Tuning a minibinder against a Shewanella VOC family protein

The starting design is a 67-residue helical minibinder that rests against the strands and loops of its target, a VOC family protein from Shewanella. All structures and binding outcomes here come from computation, and none has been measured.

Target: MSQVVDYQTLMASFADFATRMQKFIHRLGLQVLPQCDHAAIRVNSRQMADKLRQQFLIDGELLSDTQINGRPILIIKLPQALRLEQYRIPCIELPYPKDKHYDSEGWEHIELVLPCEATDCAQLRQALLNRIPTLATVFDGNDAISIKYSSPAGADERLPNPTIAFYCEELCIKVHPHSIEAIIASEAT

Starting design: SLSEEQKKAVEELGNMYDPEFSDGVEKVAELYFKHPENEGAKKIYEKLKNGDAVSLEEIEELLEAAQ

Two stretches of the binder make most of the contact. Met16 and Asp18 form backbone hydrogen bonds with target Tyr149, while the loop from Gly51 to Val54 bonds to target Asp120, Cys121, Ala122, Pro152 and Ala153. Each step alters the template, meaning the best design so far.

Q: What happens when binder alanine 53 is changed to tryptophan?

A: The result is a predicted loss. Ala53, in the loop, lies against target Asp120 and hydrogen-bonds to it through the backbone. The variant has no reliable placement, perhaps because the large ring lacks room.

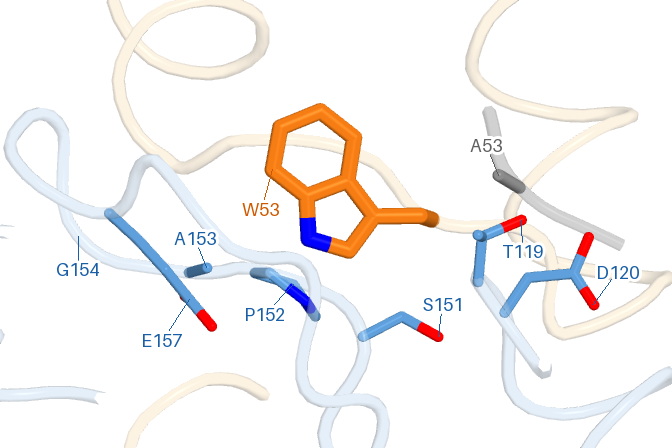
Alanine 53 to tryptophan near target Asp120 and Pro152, with the old side chain gray, the new one orange and target residues blue. The close-ups each come from a single predicted structure, whose polar contacts are dashed; a bond that most other predictions lack is treated as absent in the text.

Q: How does tyrosine 17 to glutamate fare?

A: It ranks lower. The ring of Tyr17, just past the first helix, covers target Tyr149, Ser151 and Pro152. A charged side chain probably suits this patch poorly, and the binding position becomes uncertain.

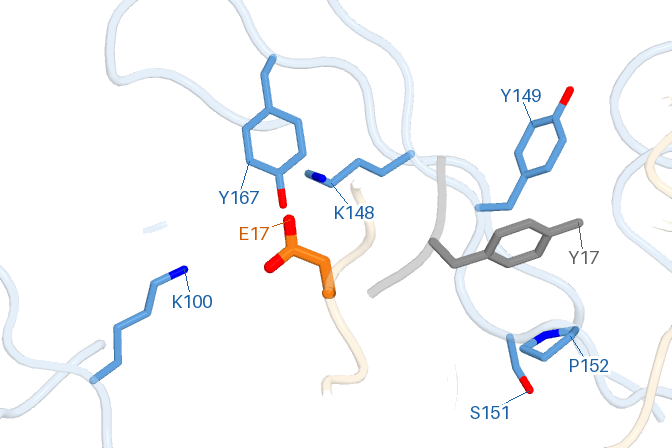
Tyrosine 17 to glutamate, overlaid on the template's pose near target Tyr149 and Pro152.

Q: What about valine 54 to isoleucine, in the loop?

A: This is predicted to be harmful. Val54 forms backbone hydrogen bonds with target Pro152 and Ala153. The variant has no clear pose, and the contacts do not explain why one extra carbon matters.

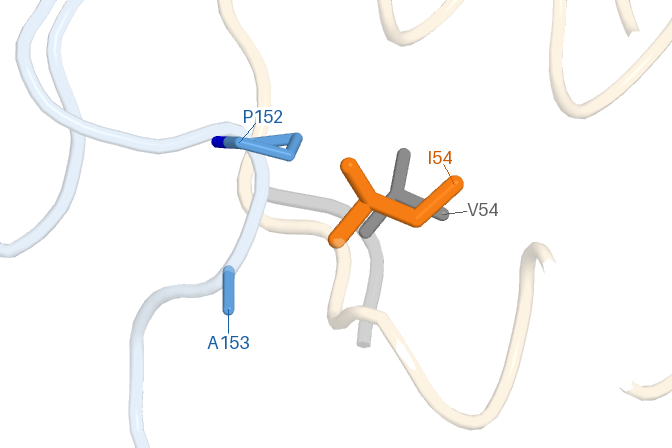
Valine 54 to isoleucine, overlaid on the template's pose near target Pro152 and Ala153.

Q: What follows from valine 25 to tyrosine, leucine 48 to methionine and asparagine 50 to tryptophan together?

A: The trio is inferior by the score. Val25, in the second helix, grazes target Pro152. In the third helix, Leu48 rests on that proline and Asn50 hydrogen-bonds to target Arg125. The variant cannot be placed reliably, and no single substitution can be blamed.

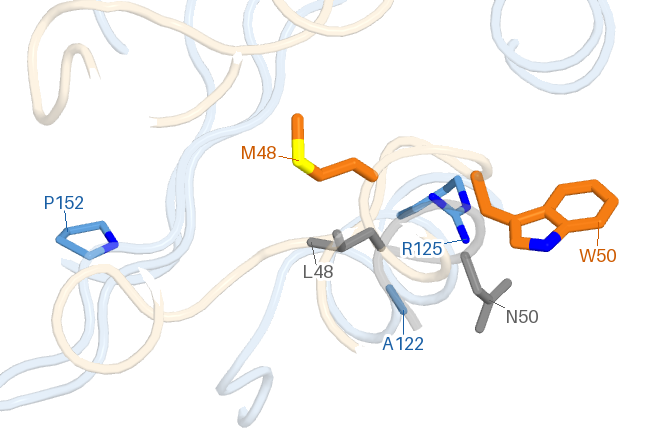
Asparagine 50 to tryptophan and leucine 48 to methionine near target Arg125 and Pro152.

Q: And aspartate 18 to leucine, valine 25 to lysine and asparagine 50 to serine?

A: These are predicted to be damaging, and leave the pose uncertain. In the template, loop residue Asp18 bonds to the backbone of target Tyr149 and lies against Ser150. Both Asn50 variants lose ground, so its amide may matter for reaching Arg125, but both also alter Val25.

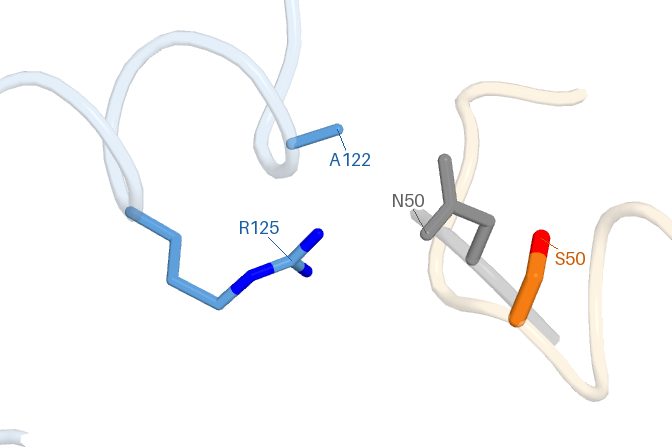
Asparagine 50 to serine, overlaid on the template's pose near target Ala122 and Arg125.

Q: What does glutamate 20 to serine do?

A: It brings a predicted loss. Glu20 hydrogen-bonds from its loop to target Asn69. Serine, short and uncharged, may be a poorer partner, and no dependable pose emerges.

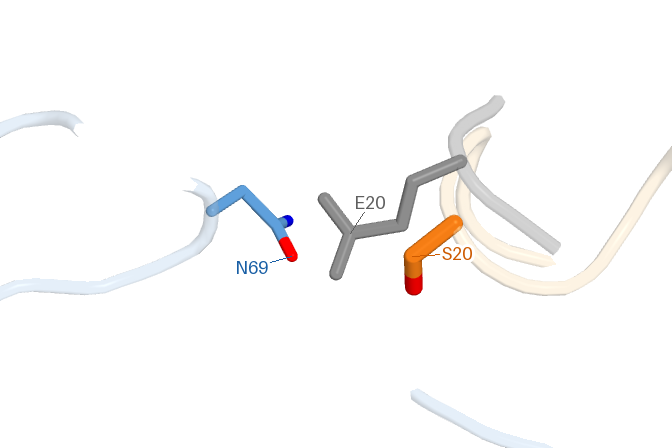
Glutamate 20 to serine, overlaid on the template's pose near target Asn69.

Q: How do methionine 16 to isoleucine, phenylalanine 21 to alanine and leucine 48 to valine perform as a set?

A: They rank lower, so the starting design is still the template. Met16 lies against target Tyr149, Phe21 against Ser151 and Pro152, and Leu48 against Pro152. The variant has no settled position, plausibly because these shorter side chains together give up nonpolar contact.

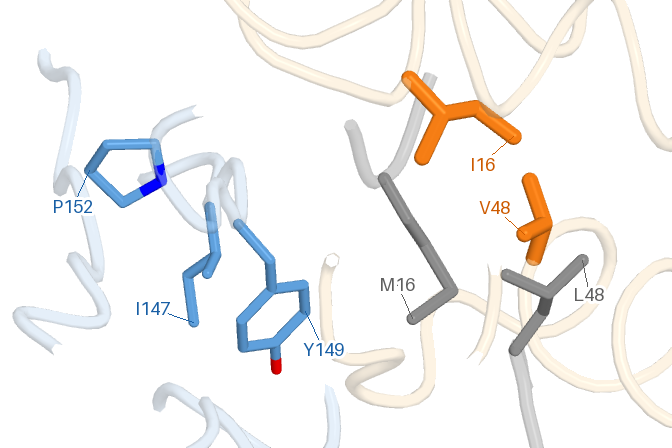
Methionine 16 to isoleucine and leucine 48 to valine near target Tyr149 and Pro152.

Q: What comes of glycine 51 to leucine, in the loop?

A: A large predicted gain makes this the new template. Leu51 keeps glycine's backbone hydrogen bonds to target Cys121 and Ala122 and adds side-chain contact with both and with Tyr149, apparently filling a vacant hydrophobic spot.

Elsewhere, binder Asp18 gains a salt bridge to target Lys174 and Phe21 meets Ser150. Binder Met16 stops leaning on Tyr149, and Tyr17 leaves Ser151 and Pro152.

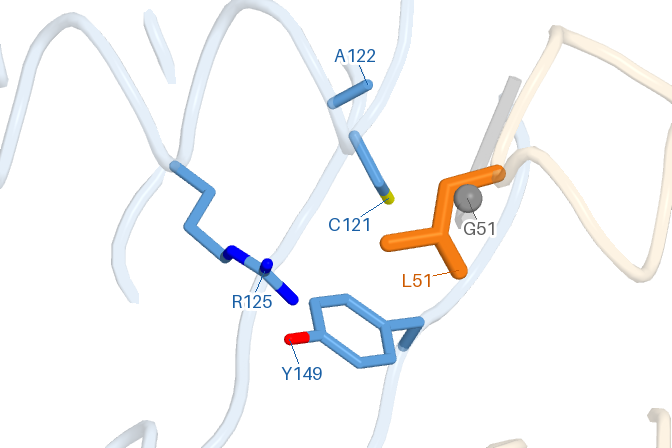
Glycine 51 to leucine near target Cys121, Ala122 and Tyr149.

Q: How does glutamate 20 to aspartate compare?

A: It is predicted to be advantageous and is carried forward. In the template, Glu20 only brushes target Ile68 and Asn69. Asp20 hydrogen-bonds to Asn69 and forms a salt bridge with Arg71. Unlike serine, it keeps the negative charge, which its shorter side chain seems to position better.

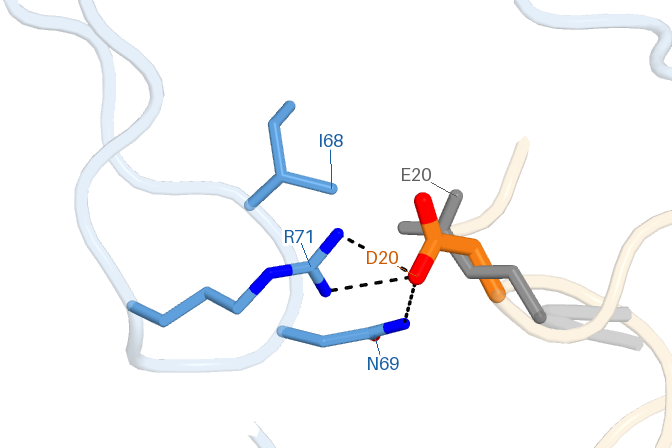
Glutamate 20 to aspartate near target Asn69 and Arg71.

Q: What about asparagine 15 to glutamine, leucine 51 to tryptophan and valine 54 to histidine?

A: The combination ranks far lower. In the template, Asn15 of the first helix makes a backbone hydrogen bond to target Lys148, while Val54 now just skims Ser151 and Ala153. The variant has no trustworthy pose. Tryptophan may overfill leucine's spot, though its effect is not isolated.

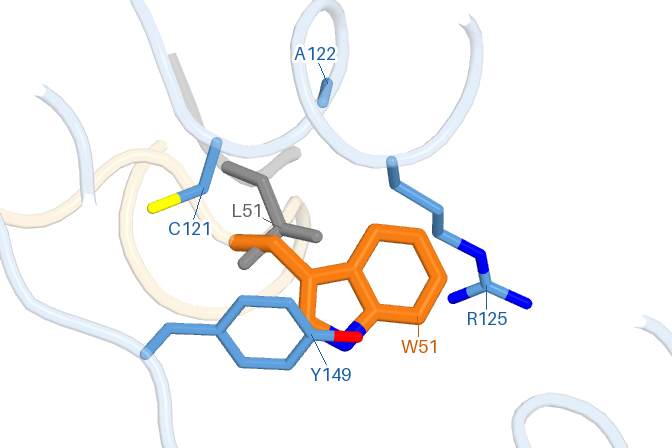
Leucine 51 to tryptophan near target Cys121, Ala122 and Tyr149.

Q: What is the effect of methionine 16 to leucine, phenylalanine 21 to methionine and aspartate 52 to glycine?

A: Together they are predicted to be helpful, and all three enter the template. Leu16 keeps the backbone bond to target Tyr149 and restores side-chain contact with it. Met21, in the second helix, retains Ser150 but lets go of Ser151. Gly52 removes a negative charge from beside target Asp120, probably easing repulsion. Their separate shares are unknown.

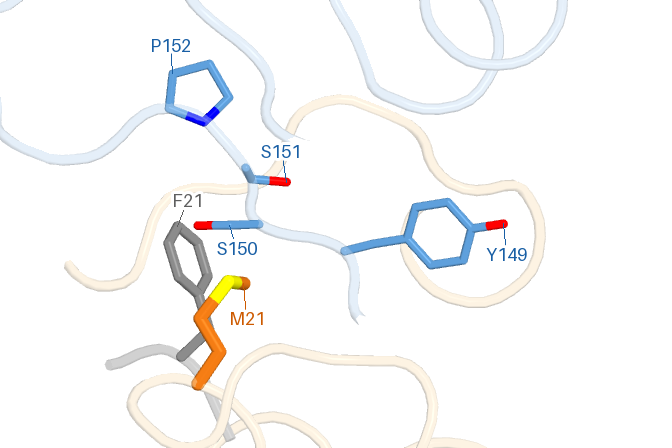
Phenylalanine 21 to methionine near target Ser150 and Ser151.

Q: How do tyrosine 17 to asparagine, alanine 53 to lysine and glutamate 57 to serine fare?

A: They give a large predicted loss. Asn17 only grazes target Tyr149, where tyrosine sat firmly. Lys53 forms a salt bridge with target Glu157, whereas alanine made only glancing contacts. Ser57, in the fourth helix, loses a light touch on Gly154 and Ala155. Binder Asp20 settles against Asn69, but Met21 leaves Ser150. Losing the ring may be costly, as with glutamate at 17, but this step cannot single it out.

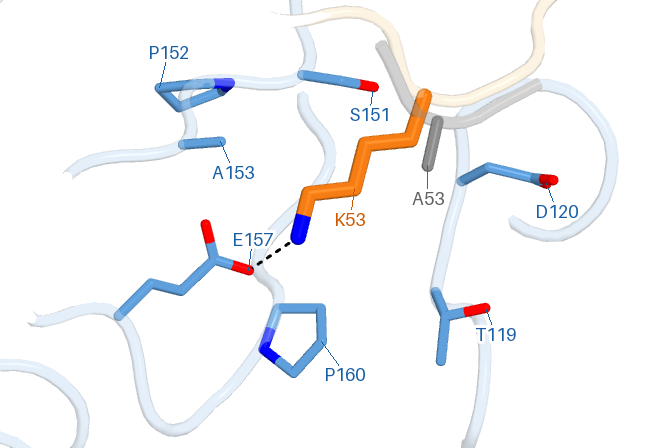
Alanine 53 to lysine near target Asp120 and Glu157.

Q: What does tyrosine 45 to phenylalanine do, in the third helix?

A: It is predicted to be harmless, ranking about level, and the template stays. Neither ring makes steady contact with the target. A salt bridge from binder Asp18 to target Lys174 reappears without evident benefit.

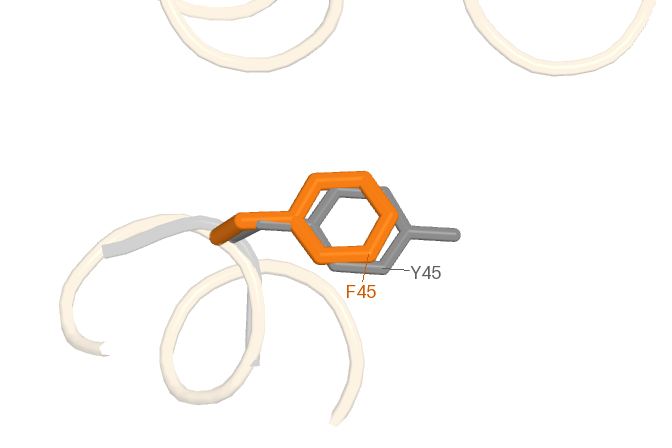
Tyrosine 45 to phenylalanine, with no target residue close enough to draw.

Q: And leucine 51 to alanine?

A: The variant is far inferior by the score. Ala51 still touches target Cys121, Ala122 and Tyr149, but of the two backbone bonds only the one to Ala122 remains. A methyl group probably fills too little of the space leucine occupies.

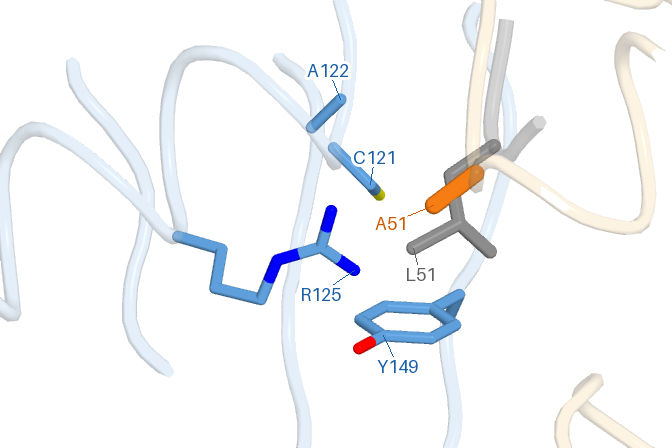
Leucine 51 to alanine near target Cys121, Ala122 and Tyr149.

Q: What happens with aspartate 18 to glutamate?

A: It is predicted to be tolerated, with no clear change, and is not kept. Glu18 retains the contacts with target Tyr149 and Ser150, reaches Lys148 and hydrogen-bonds to Tyr167. Meanwhile binder Asp20 loses its salt bridge to Arg71, so the effects may cancel.

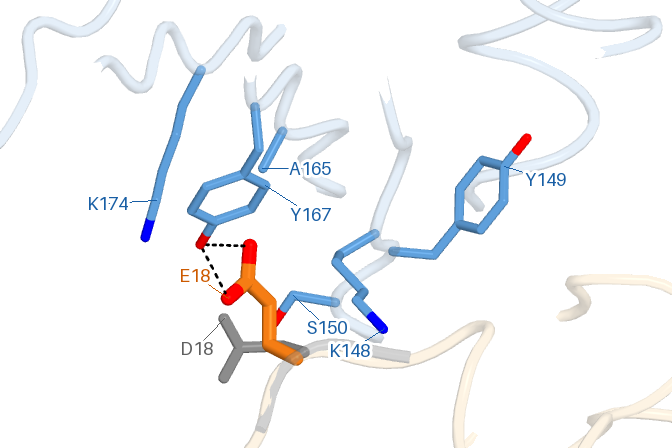
Aspartate 18 to glutamate near target Lys148, Ser150 and Tyr167.

The best design overall carries Leu16, Asp20, Met21, Leu51 and Gly52. It ranks far higher than the start, and its interface is predicted with confidence.

Final design: SLSEEQKKAVEELGNLYDPDMSDGVEKVAELYFKHPENEGAKKIYEKLKNLGAVSLEEIEELLEAAQ

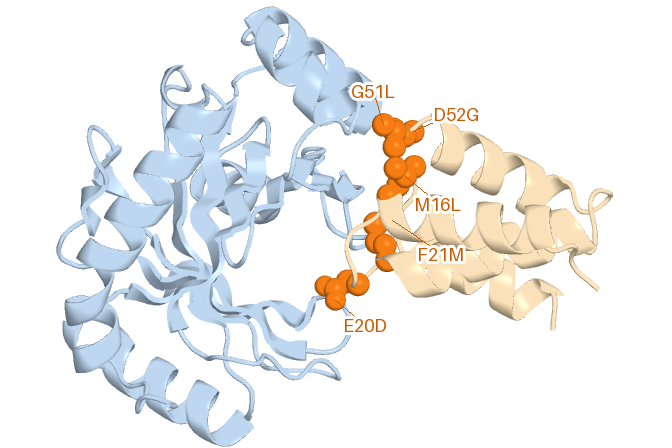
The final complex, with the target pale blue, the binder pale orange and side chains that differ from the start as orange spheres.

Against this target, the predictions favor leucine at binder position 51, bonded through its backbone to target Cys121 and Ala122 and nestled against Tyr149. They also favor backbone bonds from positions 15, 16 and 18 to target Lys148 and Tyr149, tyrosine at 17, and aspartate at 20 facing Arg71. Leucine at 16, methionine at 21 and glycine at 52 are supported as a group, and either acidic residue serves at 18.

The predictions argue against glycine or alanine at 51, glutamate at 17 and serine at 20. Enlarging 53 or 54 is also disfavored, though the single substitutions there were tried only on the starting design.